Researcher: The target is the FKBP-type PPIase domain of trigger factor from Natranaerobius thermophilus.

Target sequence: GDRLVIDFEGYVDGEPIEGGQAENHNIELGSNQFIPGFEEQLVGSKPGEEKEVKVTFPEDYQNEELKGKEATFNVKVKEIKKKNLL

Starting nanobody: DVQLVESGGGLVQPGGSLRLSCAASGRTSSIKVMGWFRQAPGKEREFIGAIIVALGMTYYAVSEKGRFTISRDNSKNTLYLQMNSLRPEDTAVYYCAAAKRAKGPDDEDEYDYWGQGTLVTVSS

The two are predicted to dock like this:
Amino acid sequence: GDRLVIDFEGYVDGEPIEGGQAENHNIELGSNQFIPGFEEQLVGSKPGEEKEVKVTFPEDYQNEELKGKEATFNVKVKEIKKKNLL
Amino acid sequence: DVQLVESGGGLVQPGGSLRLSCAASGRTSSIKVMGWFRQAPGKEREFIGAIIVALGMTYYAVSEKGRFTISRDNSKNTLYLQMNSLRPEDTAVYYCAAAKRAKGPDDEDEYDYWGQGTLVTVSS
Repeated sequence: GDRLVIDFEGYVDGEPIEGGQAENHNIELGSNQFIPGFEEQLVGSKPGEEKEVKVTFPEDYQNEELKGKEATFNVKVKEIKKKNLL
Repeated sequence: DVQLVESGGGLVQPGGSLRLSCAASGRTSSIKVMGWFRQAPGKEREFIGAIIVALGMTYYAVSEKGRFTISRDNSKNTLYLQMNSLRPEDTAVYYCAAAKRAKGPDDEDEYDYWGQGTLVTVSS
């Protein structure tokens, strides 16, 4: 899939997750390397677009404070690099 | 301040597996991102992947094909790299790195602390 460069900040129960923000992350759509459902919500994004991405941390997640919790990520799409232009 | 010590490198047959460890010590509460890089002879250092510590969320180089898995044990401040289906092309010095900022995790210039590296040789 396409490669995106994004900024994001995560929230649980309306509060920022401490340390849960990042800048200039490269992500490949369809890689499933992020929390389940994260990448799918970025399909069709445009550069400069800001999106709200909602995910649920798996029940077996390694972070006890986050497992099973629903999070909202405010994502800014900065760049899109098309894979294989076709 | 922060010290990173890699271990687990060595000689392995093609198709084999290795698990690298990176123990962080010192003022580890300042670390926001930990990552793995590697440098093969005659090549530029290459990003493998990283983890955002507070989230436990991993991120891999676009070229990564799913043979490597990053995890972290928060209680031990230890980062792991599980490498499977190793090939001679994976021969490199593998470096652990840490950053005080979650910015550009694939950009080595954004990392503040570096380990000394551990050599992985994949040889038939």

How does the binder sit?

Modeller: Its CDR2 lies against an aromatic patch, with Leu55 on the target's Phe8 and Phe73, and Met57 on the target's Phe34 and Phe73. CDR3 runs along target residues Ala22 to Asn26, pairing backbones with Glu23. Numbering is sequential along each chain, not by an antibody scheme. All structures and binding outcomes here are computed, not measured.

Researcher: Would a mutant with I52F and A54H lose grip on the target?

Modeller: No, its predicted grip stays about the same. In CDR2, Phe52 keeps the target's Phe8 and His25 and adds Ala22, while His54 reaches target Glu18. The extra contact brings no clear benefit, so the start remains the running best.

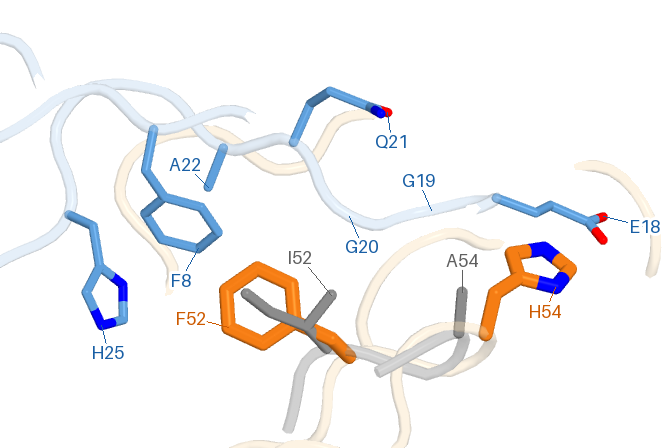
I52F and A54H near target Phe8, Glu18, Ala22 and His25, with old side chains gray, new ones orange and target residues blue. Here and below, any dashes link polar atoms that lie close in one sampled model; the text goes by what most predictions agree on, which may be fewer bonds.

Researcher: I'm thinking about I52Y with A102V. Worth it?

Modeller: Probably not; binding is predicted to fall. Tyr52 hydrogen-bonds to target His25 but leaves Phe8. In CDR3, Val102 adds contact with target Gln21 but loses alanine's backbone bond to Glu23. Either loss could matter, and neither edit is kept.

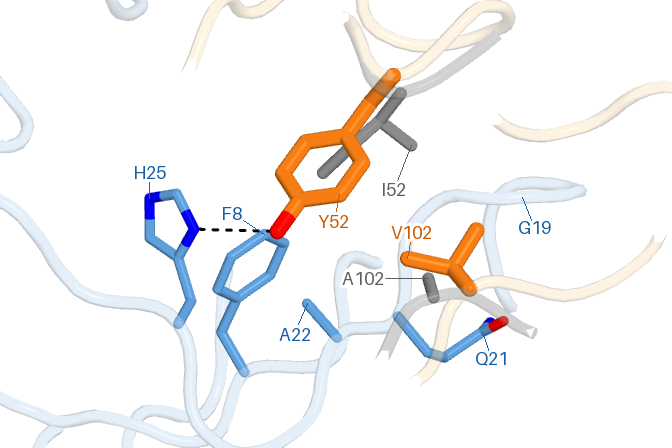
I52Y and A102V near target Phe8, Gln21, Ala22 and His25.

Researcher: Is P105L an improvement over the running best?

Modeller: No, it's predicted to be on par. This CDR3 proline rests against target His25, which leucine only grazes, so that packing seems dispensable. Proline stays.

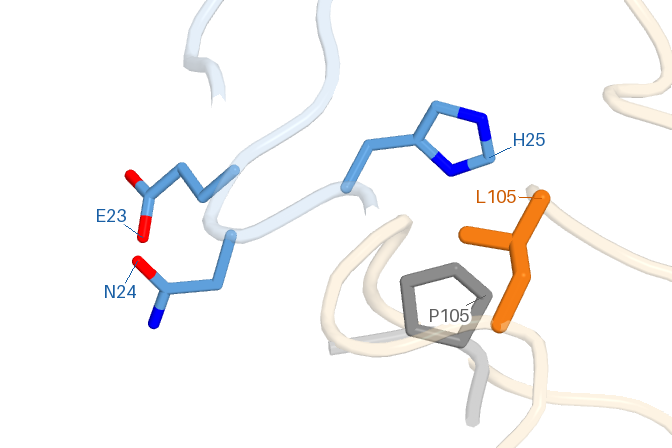
P105L beside target Glu23, Asn24 and His25.

Researcher: Would G56S with Y59V loosen the grip?

Modeller: No, the modelled grip is much the same. In CDR2, Ser56 adds a hydrogen bond to target Asn63, while Val59 trades tyrosine's contact with target Asn26 for His25 and Phe34. Neither is carried forward.

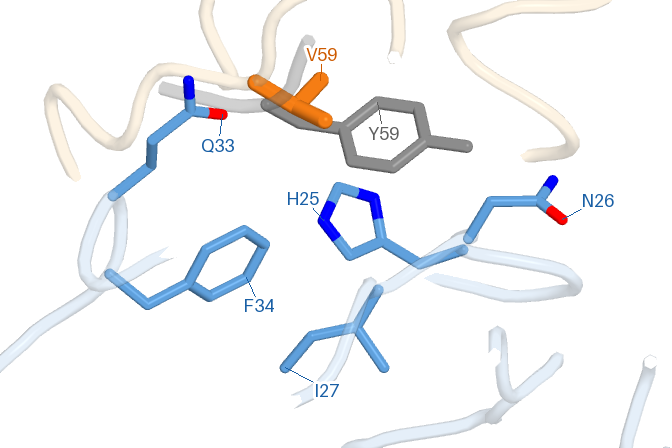
Y59V near target His25, Asn26 and Phe34.

Researcher: Are G56E and G104D worth making together?

Modeller: Probably, yes; a gain in binding is predicted. Gly56 offers only backbone bonds to target Tyr61 and Gln62, whereas Glu56 lies against both and hydrogen-bonds to the Asn63 backbone. In CDR3, Asp104 keeps the backbone pairing with target Glu23 and adds a hydrogen bond to Asn24. Polar side chains plausibly suit these loops, though neither edit can be credited alone. Both enter the running best.

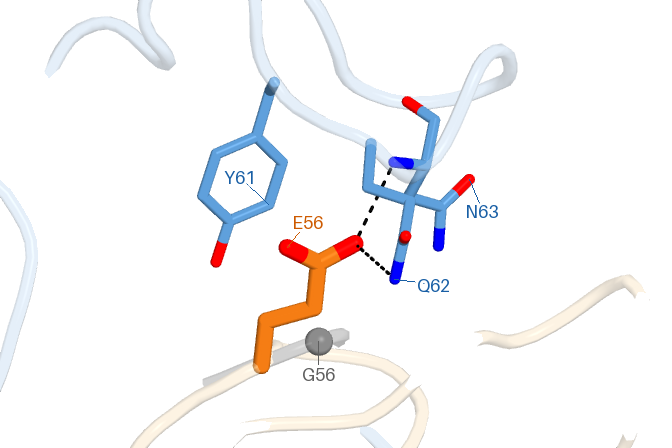
G56E beside target Tyr61, Gln62 and Asn63.

Researcher: Does E56R with D104I improve on that?

Modeller: No, it's a large predicted step backward. The mutant cannot be placed reliably on the target, so no new contacts explain it. Reversing one charge and removing the side chain that bonds to target Asn24 could each contribute. Both acids stay.

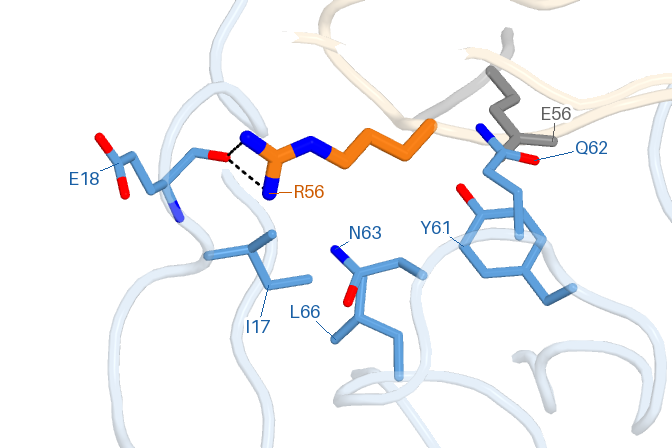
E56R near target Glu18, Tyr61, Gln62 and Asn63.

Researcher: Would T58Q with R101H cost grip?

Modeller: Yes, the predicted grip loosens. Thr58 in CDR2 hydrogen-bonds to the backbone of target Gln33, which Gln58 hardly reaches. Neither arginine nor histidine at CDR3 position 101 makes steady target contact, but an indirect effect is possible, so the cause is unresolved. Both edits are dropped.

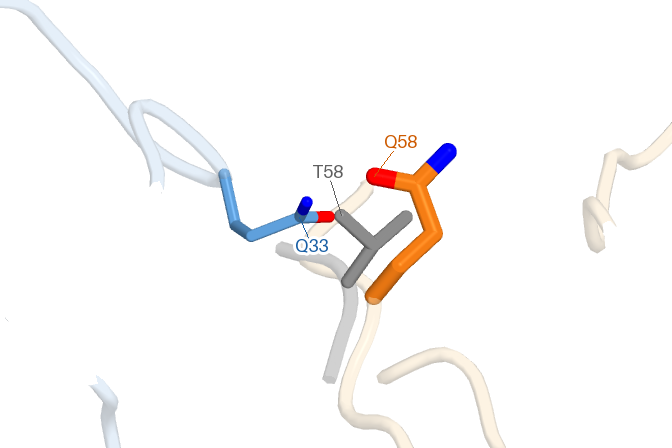
T58Q beside target Gln33.

Researcher: What about K32R in CDR1? Worth it?

Modeller: Probably, yes; binding is predicted to strengthen. Lysine only brushes target Glu18 and Gly19, while arginine forms a salt bridge with Glu18 and rests on Gly19. Its longer reach and broad charged tip likely suit that acidic site. Arg32 joins the running best.

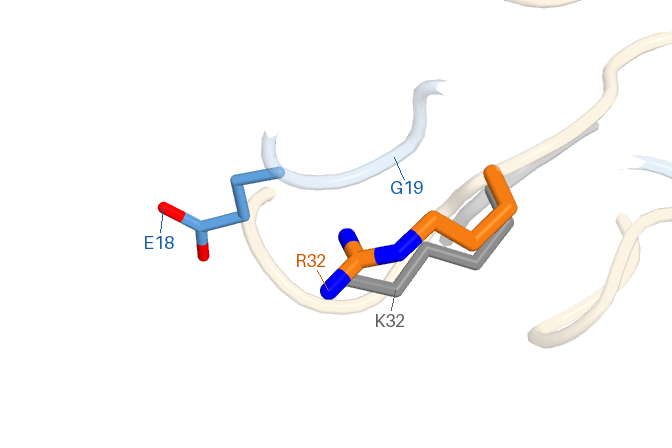
K32R beside target Glu18 and Gly19.

Researcher: Is A54S with P105L an improvement?

Modeller: Yes, a predicted improvement, and both are kept. Ser54 retains alanine's contacts with target Gly19 and Asn63, and its hydroxyl bonds to the Glu18 and Gly19 backbone. Position 105 makes only glancing contact before and after, and binder Ile52 comes away from target Phe8 and His25. The new bonds are a tempting explanation, but this pair doesn't isolate them.

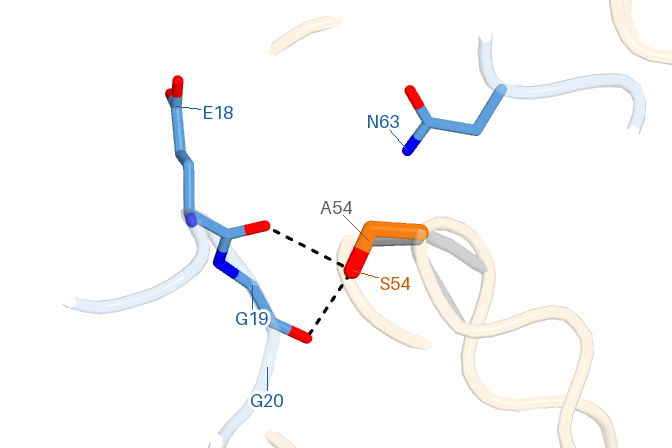
A54S near target Glu18, Gly19, Gly20 and Asn63.

Researcher: If T58I were made, would the binder lose grip?

Modeller: No, its computed grip holds about level. Isoleucine gives up threonine's bonds to target Gln33, so losing them is unlikely to explain the earlier T58Q and R101H result by itself. Thr58 stays.

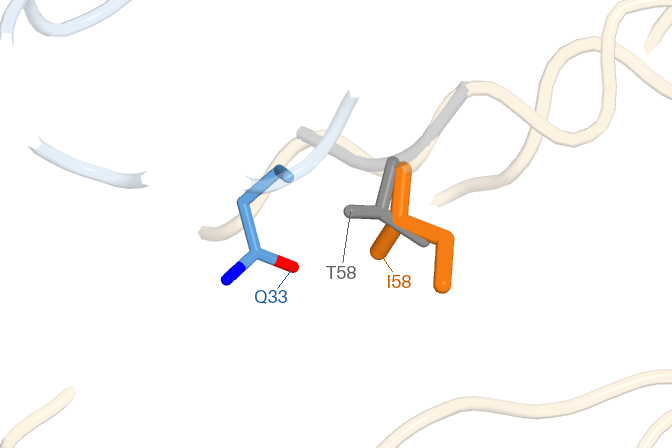
T58I beside target Gln33.

Researcher: Is R32N with A102D worth trying?

Modeller: Probably not; binding is predicted to fall sharply. Asn32 bonds to the backbone of target Gly19 but loses the Glu18 salt bridge. Asp102 keeps alanine's contacts and adds a hydrogen bond to target His25, yet brings negative charge near Glu23. Both edits may suit this acidic stretch poorly, and neither is kept.

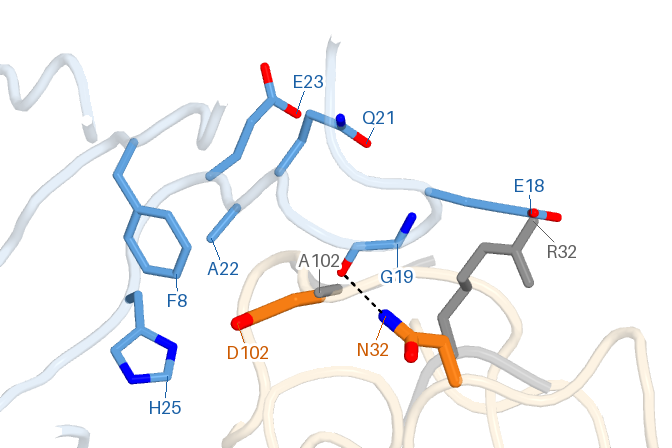
A102D and R32N near target Glu18, Gly19, Glu23 and His25.

Researcher: Does S54A with T58I beat the running best?

Modeller: No, it's modelled as on par, so nothing changes. Ala54 still rests on target Gly19, but serine's hydroxyl bonds go, as do threonine's bonds to target Gln33. Since T58I alone is also neutral, the hydroxyl looks dispensable, leaving the gain from A54S with P105L unexplained.

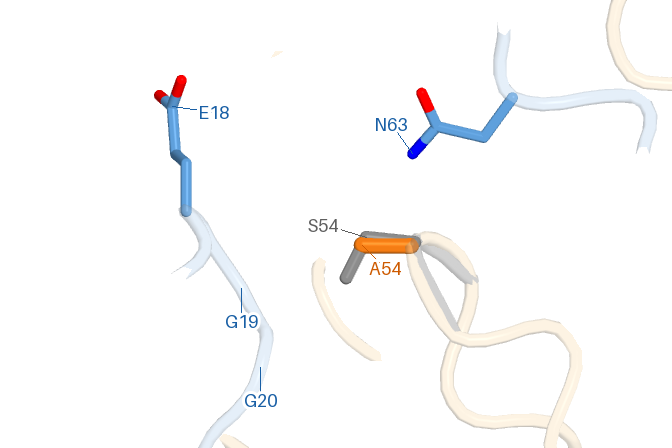
S54A near target Glu18, Gly19, Gly20 and Asn63.

Researcher: Would E56F with Y59S weaken the grip?

Modeller: No, little change is expected. Phe56 lies against target Tyr61, Gln62 and Asn63 without glutamate's hydrogen bonds. Ser59 swaps tyrosine's packing on target His25 and Asn26 for a bond to the Asn26 backbone. Position 56 apparently needn't be acidic, but the running best stands.

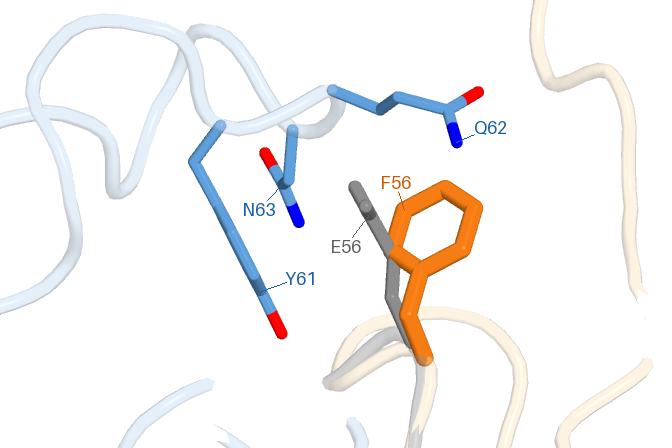
E56F beside target Tyr61, Gln62 and Asn63.

Researcher: I'm considering S54G. Worth it?

Modeller: Probably not; weaker binding is predicted. Glycine keeps the backbone bond to target Asn63 but loses both the hydroxyl bonds and the packing on Gly19. Alanine, serine and histidine all provide that packing, so having a side chain seems to matter, perhaps also by restraining the loop. Ser54 stays.

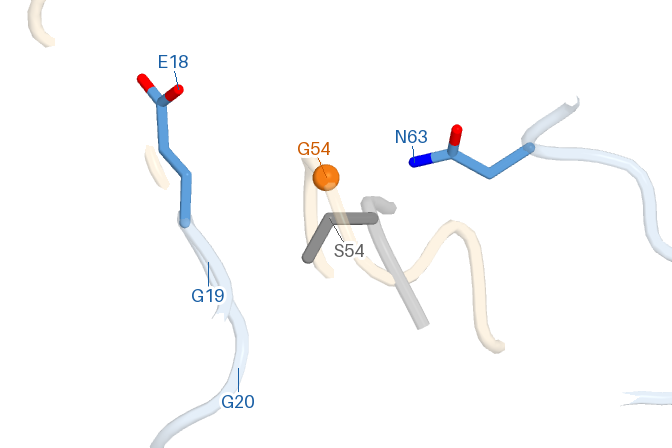
S54G near target Glu18, Gly19, Gly20 and Asn63.

Researcher: Is E56D with D104S an improvement?

Modeller: No, it's a predicted step backward. The shorter Asp56 still touches target Tyr61 and Gln62, with rearranged hydrogen bonds. Ser104 keeps the bonds to target Glu23 and Asn24 but no longer packs against Asn24, and binder Met57 leaves target Phe38. Shorter side chains may fit less snugly, though the edits can't be separated. Both are dropped.

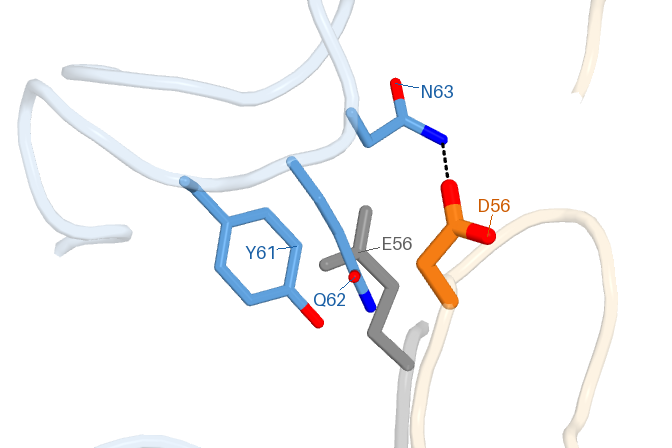
E56D beside target Tyr61, Gln62 and Asn63.

Researcher: Would a mutant with L55D and T58A lose grip?

Modeller: Yes, its predicted grip loosens greatly, and no dependable placement emerges. Leu55 normally nestles among target Phe8, Ile17, Phe34 and Phe73, where burying a charge should be costly. Thr58's bonds to target Gln33 appear dispensable, making L55D the likelier cause, though it isn't isolated. Neither is kept.

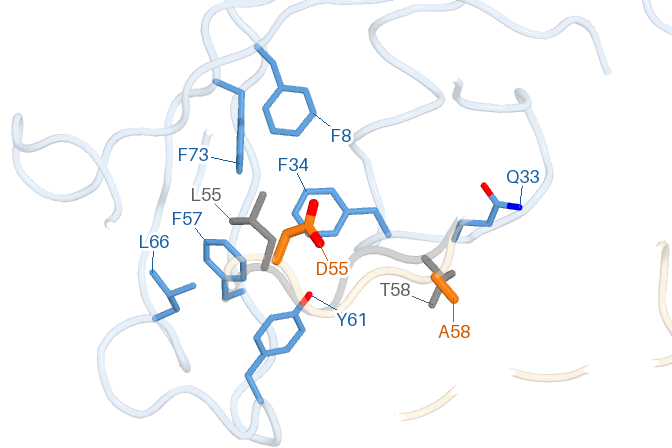
L55D and T58A laid onto the earlier design's pose, near target Phe8, Gln33, Phe34 and Phe73.

Researcher: Which design is best overall?

Modeller: The one carrying K32R, A54S, G56E, G104D and P105L. It is predicted to bind far better than the start, with a confidently modelled interface.

Final sequence: DVQLVESGGGLVQPGGSLRLSCAASGRTSSIRVMGWFRQAPGKEREFIGAIIVSLEMTYYAVSEKGRFTISRDNSKNTLYLQMNSLRPEDTAVYYCAAAKRAKDLDDEDEYDYWGQGTLVTVSS

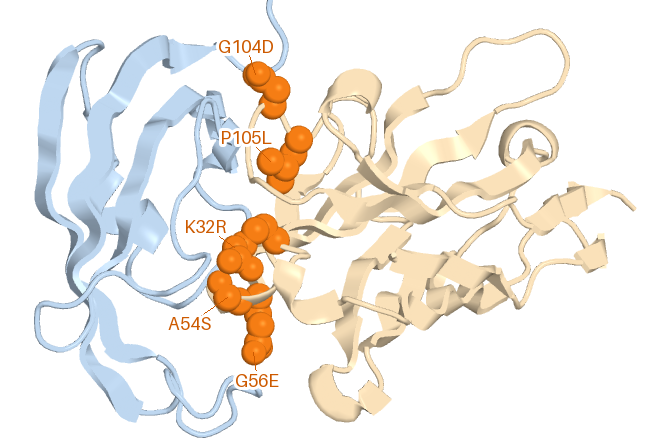
The final complex, with the target pale blue, the binder pale orange and side chains that differ from the start as orange spheres.

Researcher: So what does this target want from a binder?

Modeller: The predictions favor a hydrophobic centre with polar edges. Binder Leu55 and Met57 cover the aromatic patch, and Arg32 pairs with target Glu18, the only gain traced to a single edit. Binder position 54 wants a side chain against target Gly19, and alanine or serine suffices. At binder position 56, glutamate or phenylalanine can lie along target Tyr61 and Gln62. In CDR3, small Ala102 and polar Asp104 pair backbones with target Glu23, and Asp104 also bonds to target Asn24.

The predictions disfavor glycine at binder position 54. From paired edits only, they also caution against aspartate at 55 or 102, giving up Arg32, and replacing Glu56 and Asp104 together. An added hydrogen bond alone is no assurance of better predicted binding.